A helical minibinder for a MoaD/ThiS family protein

A site that mixes exposed hydrocarbon with positive charge poses a double problem: a binder must cover the nonpolar groups without stripping water from charges it cannot pair. The target here, a MoaD/ThiS family protein from Actinomycetota, presented such a surface, with valine, phenylalanine and proline lying among lysines and arginines. All structures and binding effects described here were computed, and none was measured.

Target sequence: MARVSVKLPVGMTTADGRREVECDAATVGEALEQAVVVEPRLKPRIFRDDGRMWAGVFLNGRNINAREGLATVLEDGDTMKVVPPISGG

Starting binder, the initial baseline: DNPIVEFAIELFEDAILQTLSLLNFVDRQPLKPSEKRYLKRKIRRALRQKKAKLKALKASPDASDPAVQEEINEVLEIMNDVENDIDDSLAAN

Predicted complex (target, then binder):
């Protein structure tokens, strides 16, 4: 279990004005699930209806596809960035 | 807030996703290393052009709102991360 931050997509802030969500998770996939619980608007930005991830995800500046994808293990202080597909306004 | 500027920023995010998809596609192809390097350099050039356009948007009065400036900086940071990954991949050859 690690304490990590997930940066919100462009145009999205928390109710208290923050641009990130803090999560406790062991893996990237778990962190994204926790972020969706905190900010439900993230779910369609990250996942398709069938549950597949369609967003780009970076951990400490590296695309997780170069690692273990959603199974990539997290460490305390890690930062994640999410690049969603275009929302169309 | 200017909805046209916000839409433009989202288009630049989509360009990042397209770049990642192309890089992954190239890596999976049964191509010679030289052919992969050629394609990766072309992809990097296209990304650099998009980054230059986003920097121009950042300099525009239409994007002067500090919140919009922060959003543009975040997208530029991701573009830089992707460009560094491409550079690392090219240097490994």
């Amino acid at each position: 279990m690690a304490r990590v931050s997930v940066k919100l997509p462009v145009g999205m802030t928390t109710a208290d004005g923050r641009r990130e969500v803090e999560c406790d998770a062991a893996t990237v996939g778990e962190a994204l699930e926790q972020a969706v619980v905190v900010e439900p608007r993230l779910k369609p930005r990250i996942f398709r209806d069938d549950g597949r991830m369609w967003a780009g995800v970076f951990l400490n500046g590296r695309n997780i596809n170069a690692r273990e994808g959603l199974a990539t293990v997290l460490e305390d202080g890690d930062t994640m960035k999410v690049v969603p597909p275009i929302s169309g306004g | 807030d200017n909805p046209i500027v916000e839409f433009a920023i989202e288009l630049f995010e989509d360009a990042i996703l397209q770049t990642l998809s192309l890089l992954n596609f190239v890596d999976r192809q049964p191509l010679k290393p030289s052919e992969k390097r050629y394609l990766k350099r072309k992809i990097r050039r296209a990304l650099r052009q998009k980054k230059a356009k986003l920097k121009a948007l950042k300099a525009s009065p239409d994007a002067s709102d500090p919140a919009v400036q922060e959003e543009i900086n975040e997208v530029l940071e991701i573009m830089n991360d992707v460009e560094n990954d491409i550079d690392d991949s090219l240097a490994a050859n």

The 93-residue binder used its first and third helices. The first lay against target Val10, Phe58, Val83, Pro85 and Ile86, while the third directed acidic side chains toward target Lys7, Arg19, Arg62 and Lys81. Each variant was made from the baseline, the best design up to that point, and compared with it. Substitutions always refer to the binder.

The first variant combined Ile16Glu, Leu20Asp and Asp81Ile. Binder Ile16 had rested on target Val83 and Leu20 on target Phe58, while binder Asp81 had touched target Gly61 and paired with target Lys81. The calculation disfavored the combination. No reliable binding arrangement emerged, perhaps because carboxylates now faced nonpolar surface and a salt bridge had been removed.

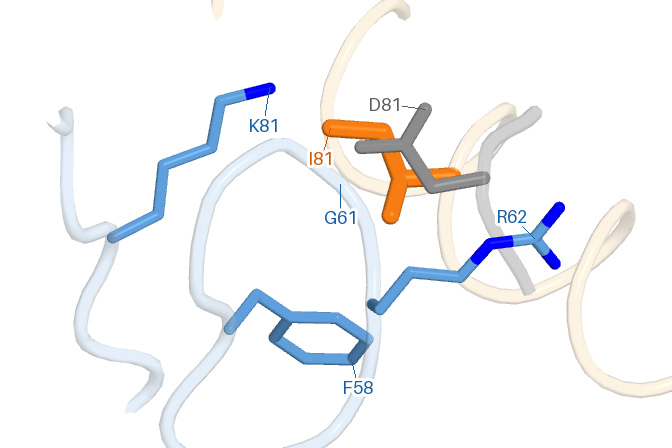
Asp81Ile, overlaid on the baseline pose near target Phe58, Gly61, Arg62 and Lys81, with the old side chain gray, the new one orange and target residues blue. Throughout, dashed lines are the polar contacts of just the one model drawn; the text follows the consensus of the predictions, so the two can differ.

Asp14Gln and Asp81Gly came next. Binder Asp14 had lain against target Ile86, and Asp81 beside target Gly61 and Lys81. The modelled interface improved greatly, and this variant became the baseline. Binder Gln14 hydrogen-bonded to the backbone of target Pro84 and Ile86 and packed against Pro85 and Ile86. Gly81 only grazed the target, while binder Glu13 took up a salt bridge with target Lys81. Glutamine reaches farther than aspartate and can donate hydrogen bonds, which plausibly suited the exposed loop backbone, although the two substitutions were not tested apart.

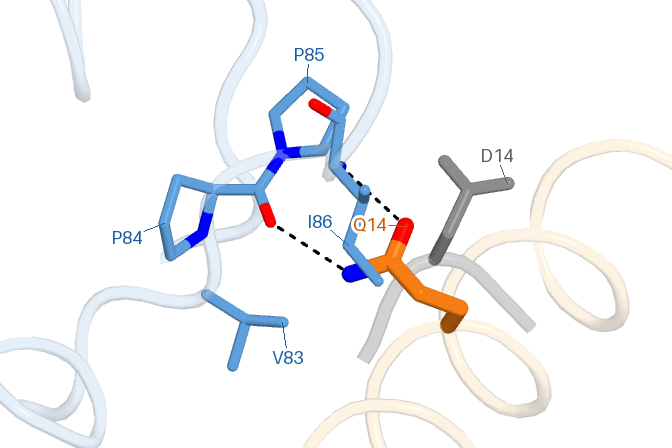
Asp14Gln beside target Val83, Pro84, Pro85 and Ile86.

Gln14Lys, Leu17Ile and Leu20Tyr altered the glutamine bonded to that loop, the leucine covering target Val83 and Pro85, and the leucine on target Phe58. Predicted binding diminished sharply. The variant could not be placed with confidence. Loss of the amide, a branch nearer the backbone and a bulky phenol could each have spoiled the fit.

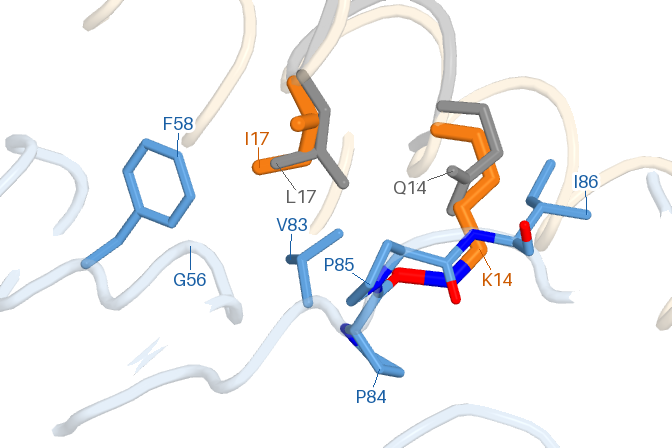
Gln14Lys and Leu17Ile with target Gly56, Phe58, Val83, Pro84, Pro85 and Ile86.

On the third helix, Glu74Asp, Gly81Glu and Asp85Trp were introduced together. Binder Glu74 had paired with target Lys7, Arg19 and Lys81, Gly81 had skimmed target Gly61 and Arg62, and Asp85 had paired with that arginine. The modelled interface deteriorated. Asp74 kept a salt bridge only to target Lys7, and Trp85 found no stable partner. Binder Glu81 reached target Arg62, but binder Asp88 lost it, so the new ion pair apparently did not repay those surrendered.

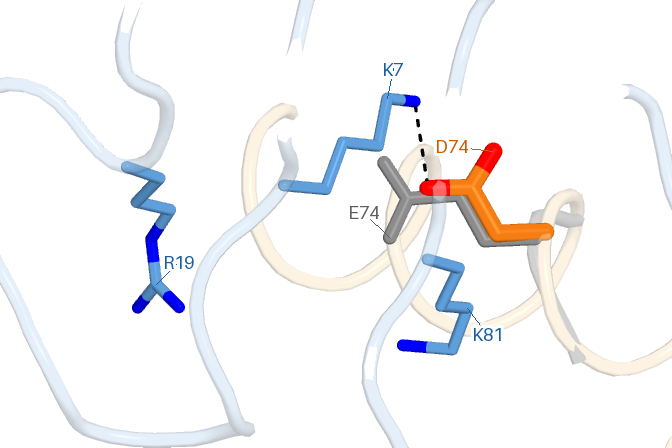
Glu74Asp with target Lys7, Arg19 and Lys81.

Another variant carried Glu6Ala, Glu13Leu and Glu74Lys. Binder Glu6 had touched target Val10, Glu13 had met target Val83 and Lys81, and Glu74 had engaged the target's basic cluster. It was strongly disfavored by the calculation. No dependable pose was found. Removing acids and setting a lysine opposite positive charges probably created repulsion.

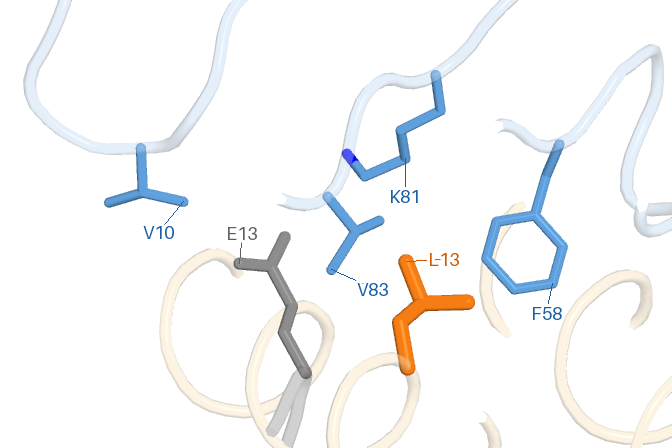
Glu13Leu with target Val10, Phe58, Lys81 and Val83.

Glu10Leu and Ile78Phe replaced a glutamate lying on target Val10 and an isoleucine packed against target Phe58 and Lys81. These were predicted to diminish binding greatly. The binder's position became uncertain, possibly because a rigid ring could not fit the space that isoleucine had filled.

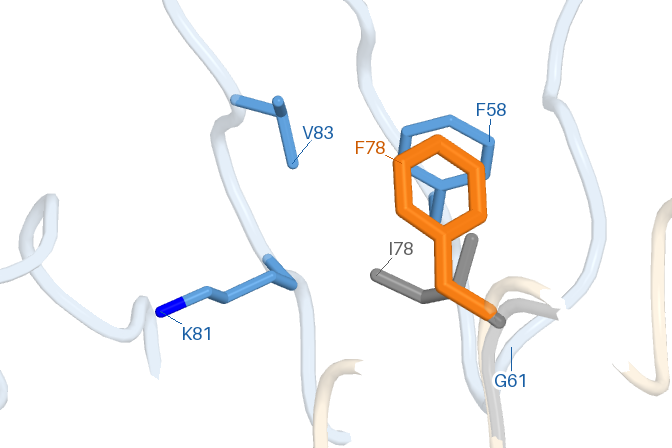
Ile78Phe, overlaid on the baseline pose, with target Phe58, Gly61, Lys81 and Val83.

In the variant with Ile9Val, Leu20Phe and Asn84Met, the outgoing residues had respectively packed on target Val10, packed on target Phe58 and brushed target Arg62. The modelled interface deteriorated markedly. Binder Phe20 reached target Asn63 as well as Phe58, and Met84 remained marginal. Val9 scarcely met target Val10, and binder Glu6 lost hold of it. Thinner coverage of that valine may have contributed, as may the added bulk at position 20.

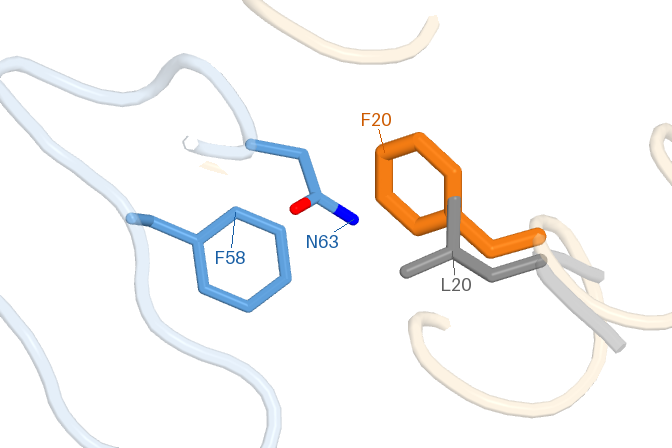
Leu20Phe beside target Phe58 and Asn63.

Glu10Met, Glu70Trp and Ile78Trp followed. Binder Glu10 had touched target Val10, Glu70 had paired with target Lys7 and Arg19, and Ile78 had sat against target Phe58 and Lys81. The calculation heavily disfavored this set. It yielded no trustworthy arrangement, suggesting that large indoles were poor replacements for a paired acid and a compact packing residue.

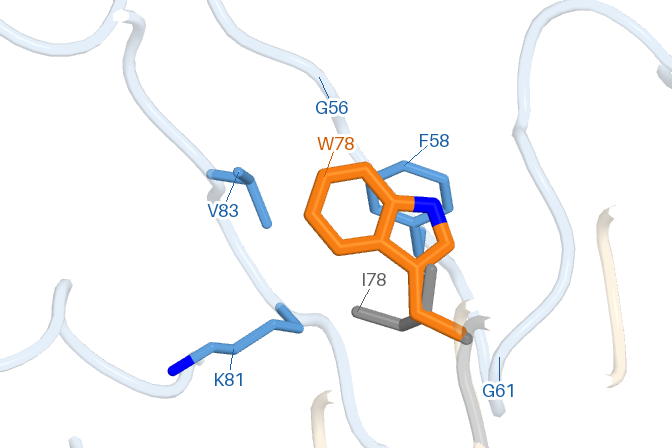
Ile78Trp, overlaid on the baseline pose, with target Gly56, Phe58, Gly61, Lys81 and Val83.

Glu10Met was then combined with Thr19Ala, Ala67Asn and Glu71Asp. Binder Glu10 had lain on target Val10, Thr19 and Ala67 had made no lasting contact, and Glu71 had packed on target Val10 and Arg19 while pairing with the latter. The substitutions were predicted to boost binding, and all were carried forward. Binder Asn67 gained packing and a backbone hydrogen bond with target Arg19. Asp71 preserved the salt bridge, Met10 covered target Val10, and Ala19 stayed clear. Fuller engagement of the arginine and a nonpolar partner for the valine were both plausible causes.

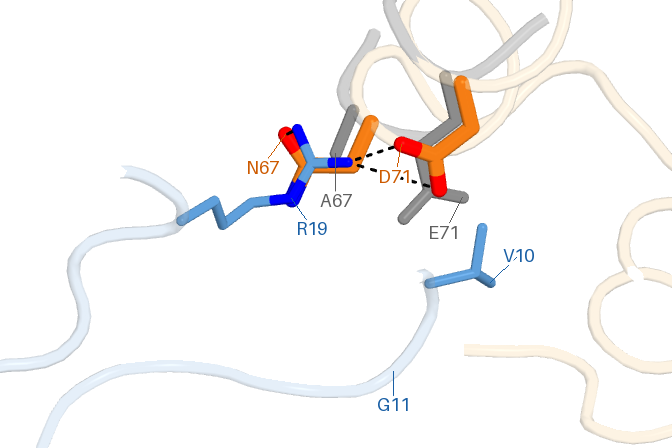
Glu71Asp and Ala67Asn with target Val10, Gly11 and Arg19.

Pro3Ala, Asn84Glu and Asp85Glu changed a proline away from the interface, an asparagine just touching target Arg62, and an aspartate paired with that arginine. The calculation favored this variant, making it the baseline. Binder Glu84 took over the salt bridge to target Arg62 from positions 85 and 88, Glu85 lightly met target Asn63 and Ala66, and Ala3 made no contact. Position 84 may have offered a better approach to the arginine. Alanine and glutamate also suit helices better than the residues they replaced.

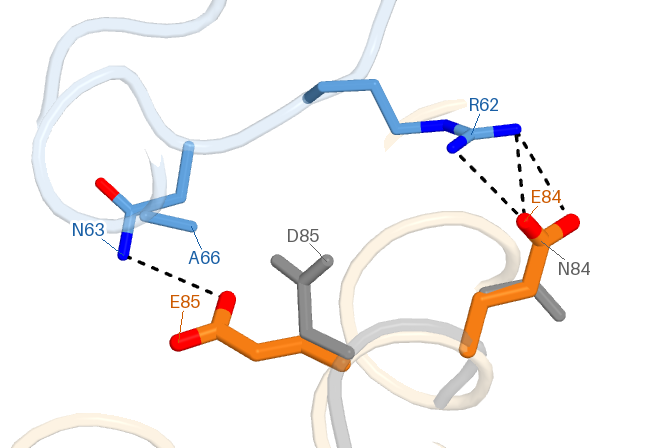
Asp85Glu and Asn84Glu with target Arg62, Asn63 and Ala66.

The next variant contained Glu13Asn, Leu17Ala, Ile78Trp and Glu85Leu. Binder Glu13 and Leu17 had covered target Val83, with Leu17 also on Pro85. Ile78 had met target Phe58 and Lys81, and Glu85 had grazed target Asn63 and Ala66. Predicted binding fell steeply. The binder adopted a different pose, with Trp78 against target Pro9, Arg45 and the stretch from Val82 to Pro85. Asn13 bonded to target Arg45 and the Val10 backbone, Leu85 met target Trp54 and Pro85, and Ala17 lost contact. Shrinking one central side chain while enlarging another probably undid the original fit.

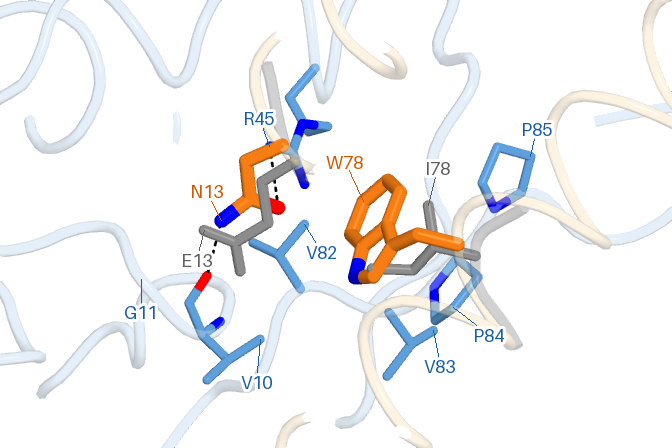
Ile78Trp and Glu13Asn, with the old binder overlaid on the new pose, near target Val10, Gly11, Arg45 and Val82 to Pro85.

Ile9Leu, Leu20Phe and Glu70Asp were tried together. Binder Ile9 had by now only brushed target Val10, Leu20 had packed on target Phe58, and Glu70 had paired with target Lys7 and Arg19. The modelled interface deteriorated severely. Leu9 remained peripheral and Phe20 again extended to target Asn63. Asp70, apparently too short, lost its partners, while binder Asp71 left target Val10 and paired with Lys7. Both variants containing Phe20 had fared badly, though neither isolated it.

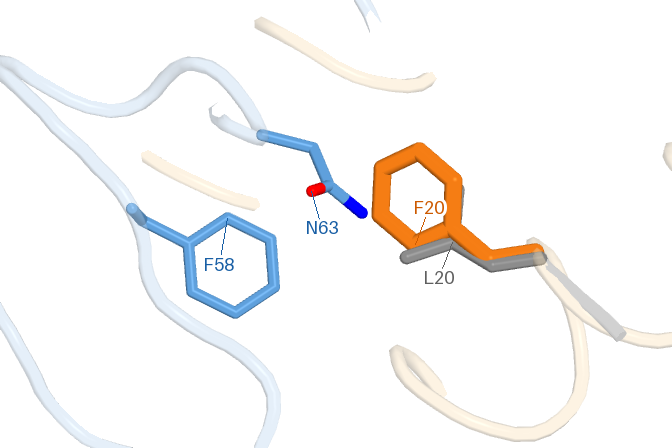
Leu20Phe with target Phe58 and Asn63.

Met10Phe, Leu20Asn, Glu77His and Glu84Trp replaced residues that had contacted target Val10, Phe58, Gly61 and Arg62, respectively. The calculation disfavored them by a wide margin. Binder Phe10 lay on target Ile86 instead of Val10, Asn20 hardly touched target Phe58, and Trp84 could not sustain the salt bridge. His77 bonded to the backbone of target Asn60, but this seemingly failed to offset the losses. Binder Glu70 also came near the like-charged target Glu20.

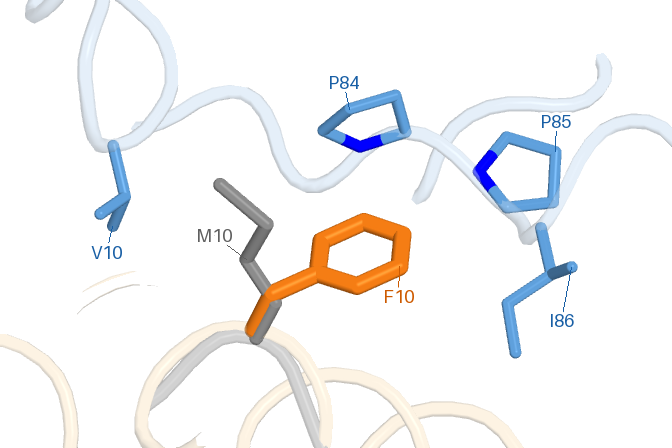
Met10Phe with target Val10, Pro84, Pro85 and Ile86.

Glu74Asp returned alongside Val75Ala and Leu90Ile. Binder Glu74 had paired with target Lys7 and Lys81, whereas Val75 and Leu90 had no regular target contact. The modelled interface improved, and the variant became the baseline. Asp74 kept its packing and salt bridge with target Lys7, Ala75 and Ile90 stayed off the target, and binder Glu85 settled against target Asn63 and Ala66. The contacts did not clearly explain the gain. Since Asp74 had also appeared in a disfavored variant, its value may have depended on the accompanying changes.

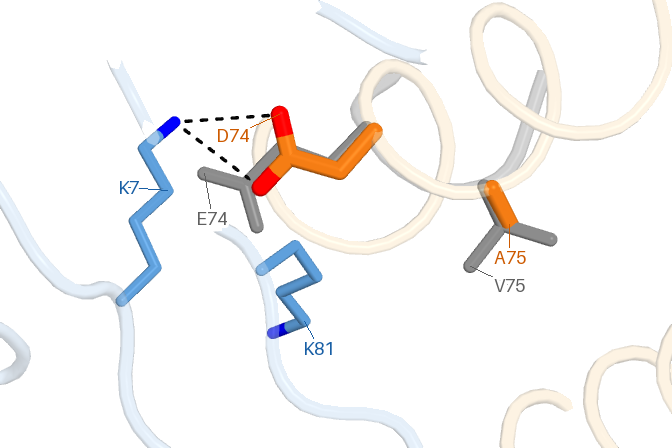
Glu74Asp and Val75Ala with target Lys7 and Lys81.

Glu13Gln and Glu85Lys altered a glutamate resting on target Val83 and another that packed on target Asn63 and Ala66 and hydrogen-bonded to the asparagine. A large drop in binding was predicted. Gln13 retained its packing, but Lys85 only grazed target Ala66. Binder Asn67 lost its hydrogen bond to target Arg19, and Glu70 its salt bridge there. Making the binder less negative probably weakened its attraction to this basic surface.

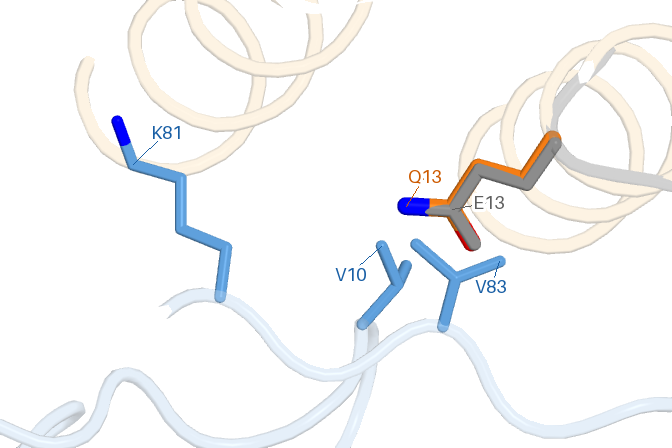
Glu13Gln with target Val10, Lys81 and Val83.

Glu6Leu and Leu17Phe changed residues that had packed on target Val10 and on target Val83 and Pro85, respectively. The pair was disfavored by the calculation. Leu6 stayed on the valine, and Phe17 extended its contacts to target Ala55, Gly56 and Pro84. Binder Gln14, however, lost its hydrogen bond to target Pro84 and its packing on Pro85. The larger ring may have gained surface at its neighbor's expense.

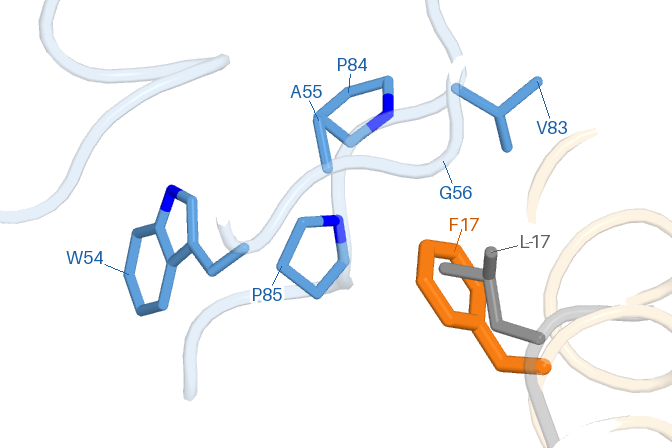
Leu17Phe with target Trp54, Ala55, Gly56, Val83, Pro84 and Pro85.

The best design overall was the baseline established by Glu74Asp, Val75Ala and Leu90Ile. It also retained Pro3Ala, Glu10Met, Asp14Gln, Thr19Ala, Ala67Asn, Glu71Asp, Asp81Gly, Asn84Glu and Asp85Glu. The calculation favored it strongly over the starting binder and modelled its interface with confidence.

Final sequence: DNAIVEFAIMLFEQAILQALSLLNFVDRQPLKPSEKRYLKRKIRRALRQKKAKLKALKASPDASDPNVQEDINDALEIMNGVEEEIDDSIAAN

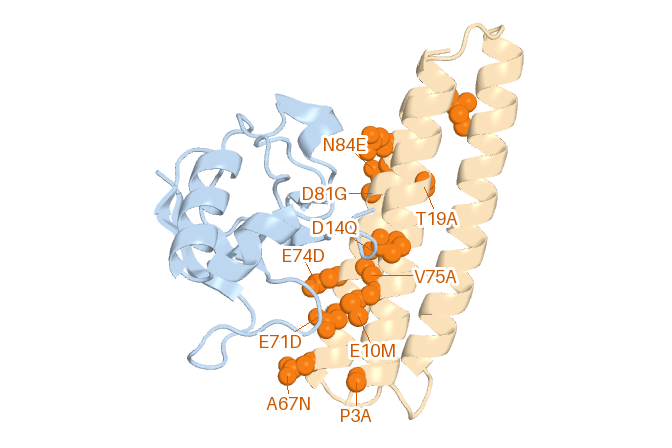
The final complex, with the target pale blue, the binder pale orange and side chains that differ from the start shown as orange spheres.

For this target, the predictions favored moderately sized aliphatic side chains on the nonpolar surface: binder Met10 on target Val10, Leu17 on target Val83 and Pro85, Leu20 on target Phe58, and Ile78 against target Phe58 and Lys81. Beside them, they favored glutamine at binder position 14 to bond with the backbone of target Pro84 and Ile86, with glycine accepted at position 81.

Around this center, the predictions favored acids of suitable reach: binder Glu70, Asp71 and Asp74 for target Lys7 and Arg19, supported by Asn67, and binder Glu84 for target Arg62. Binder Glu13 lay on target Val83, and Glu85 against target Asn63 and Ala66. The changes to avoid were aromatic rings at binder positions 10, 17, 20 and 78, short polar residues at 20, lysine in place of interface acids, and shortening of Glu70. Because substitutions always came in groups, these preferences remained inferences from combinations.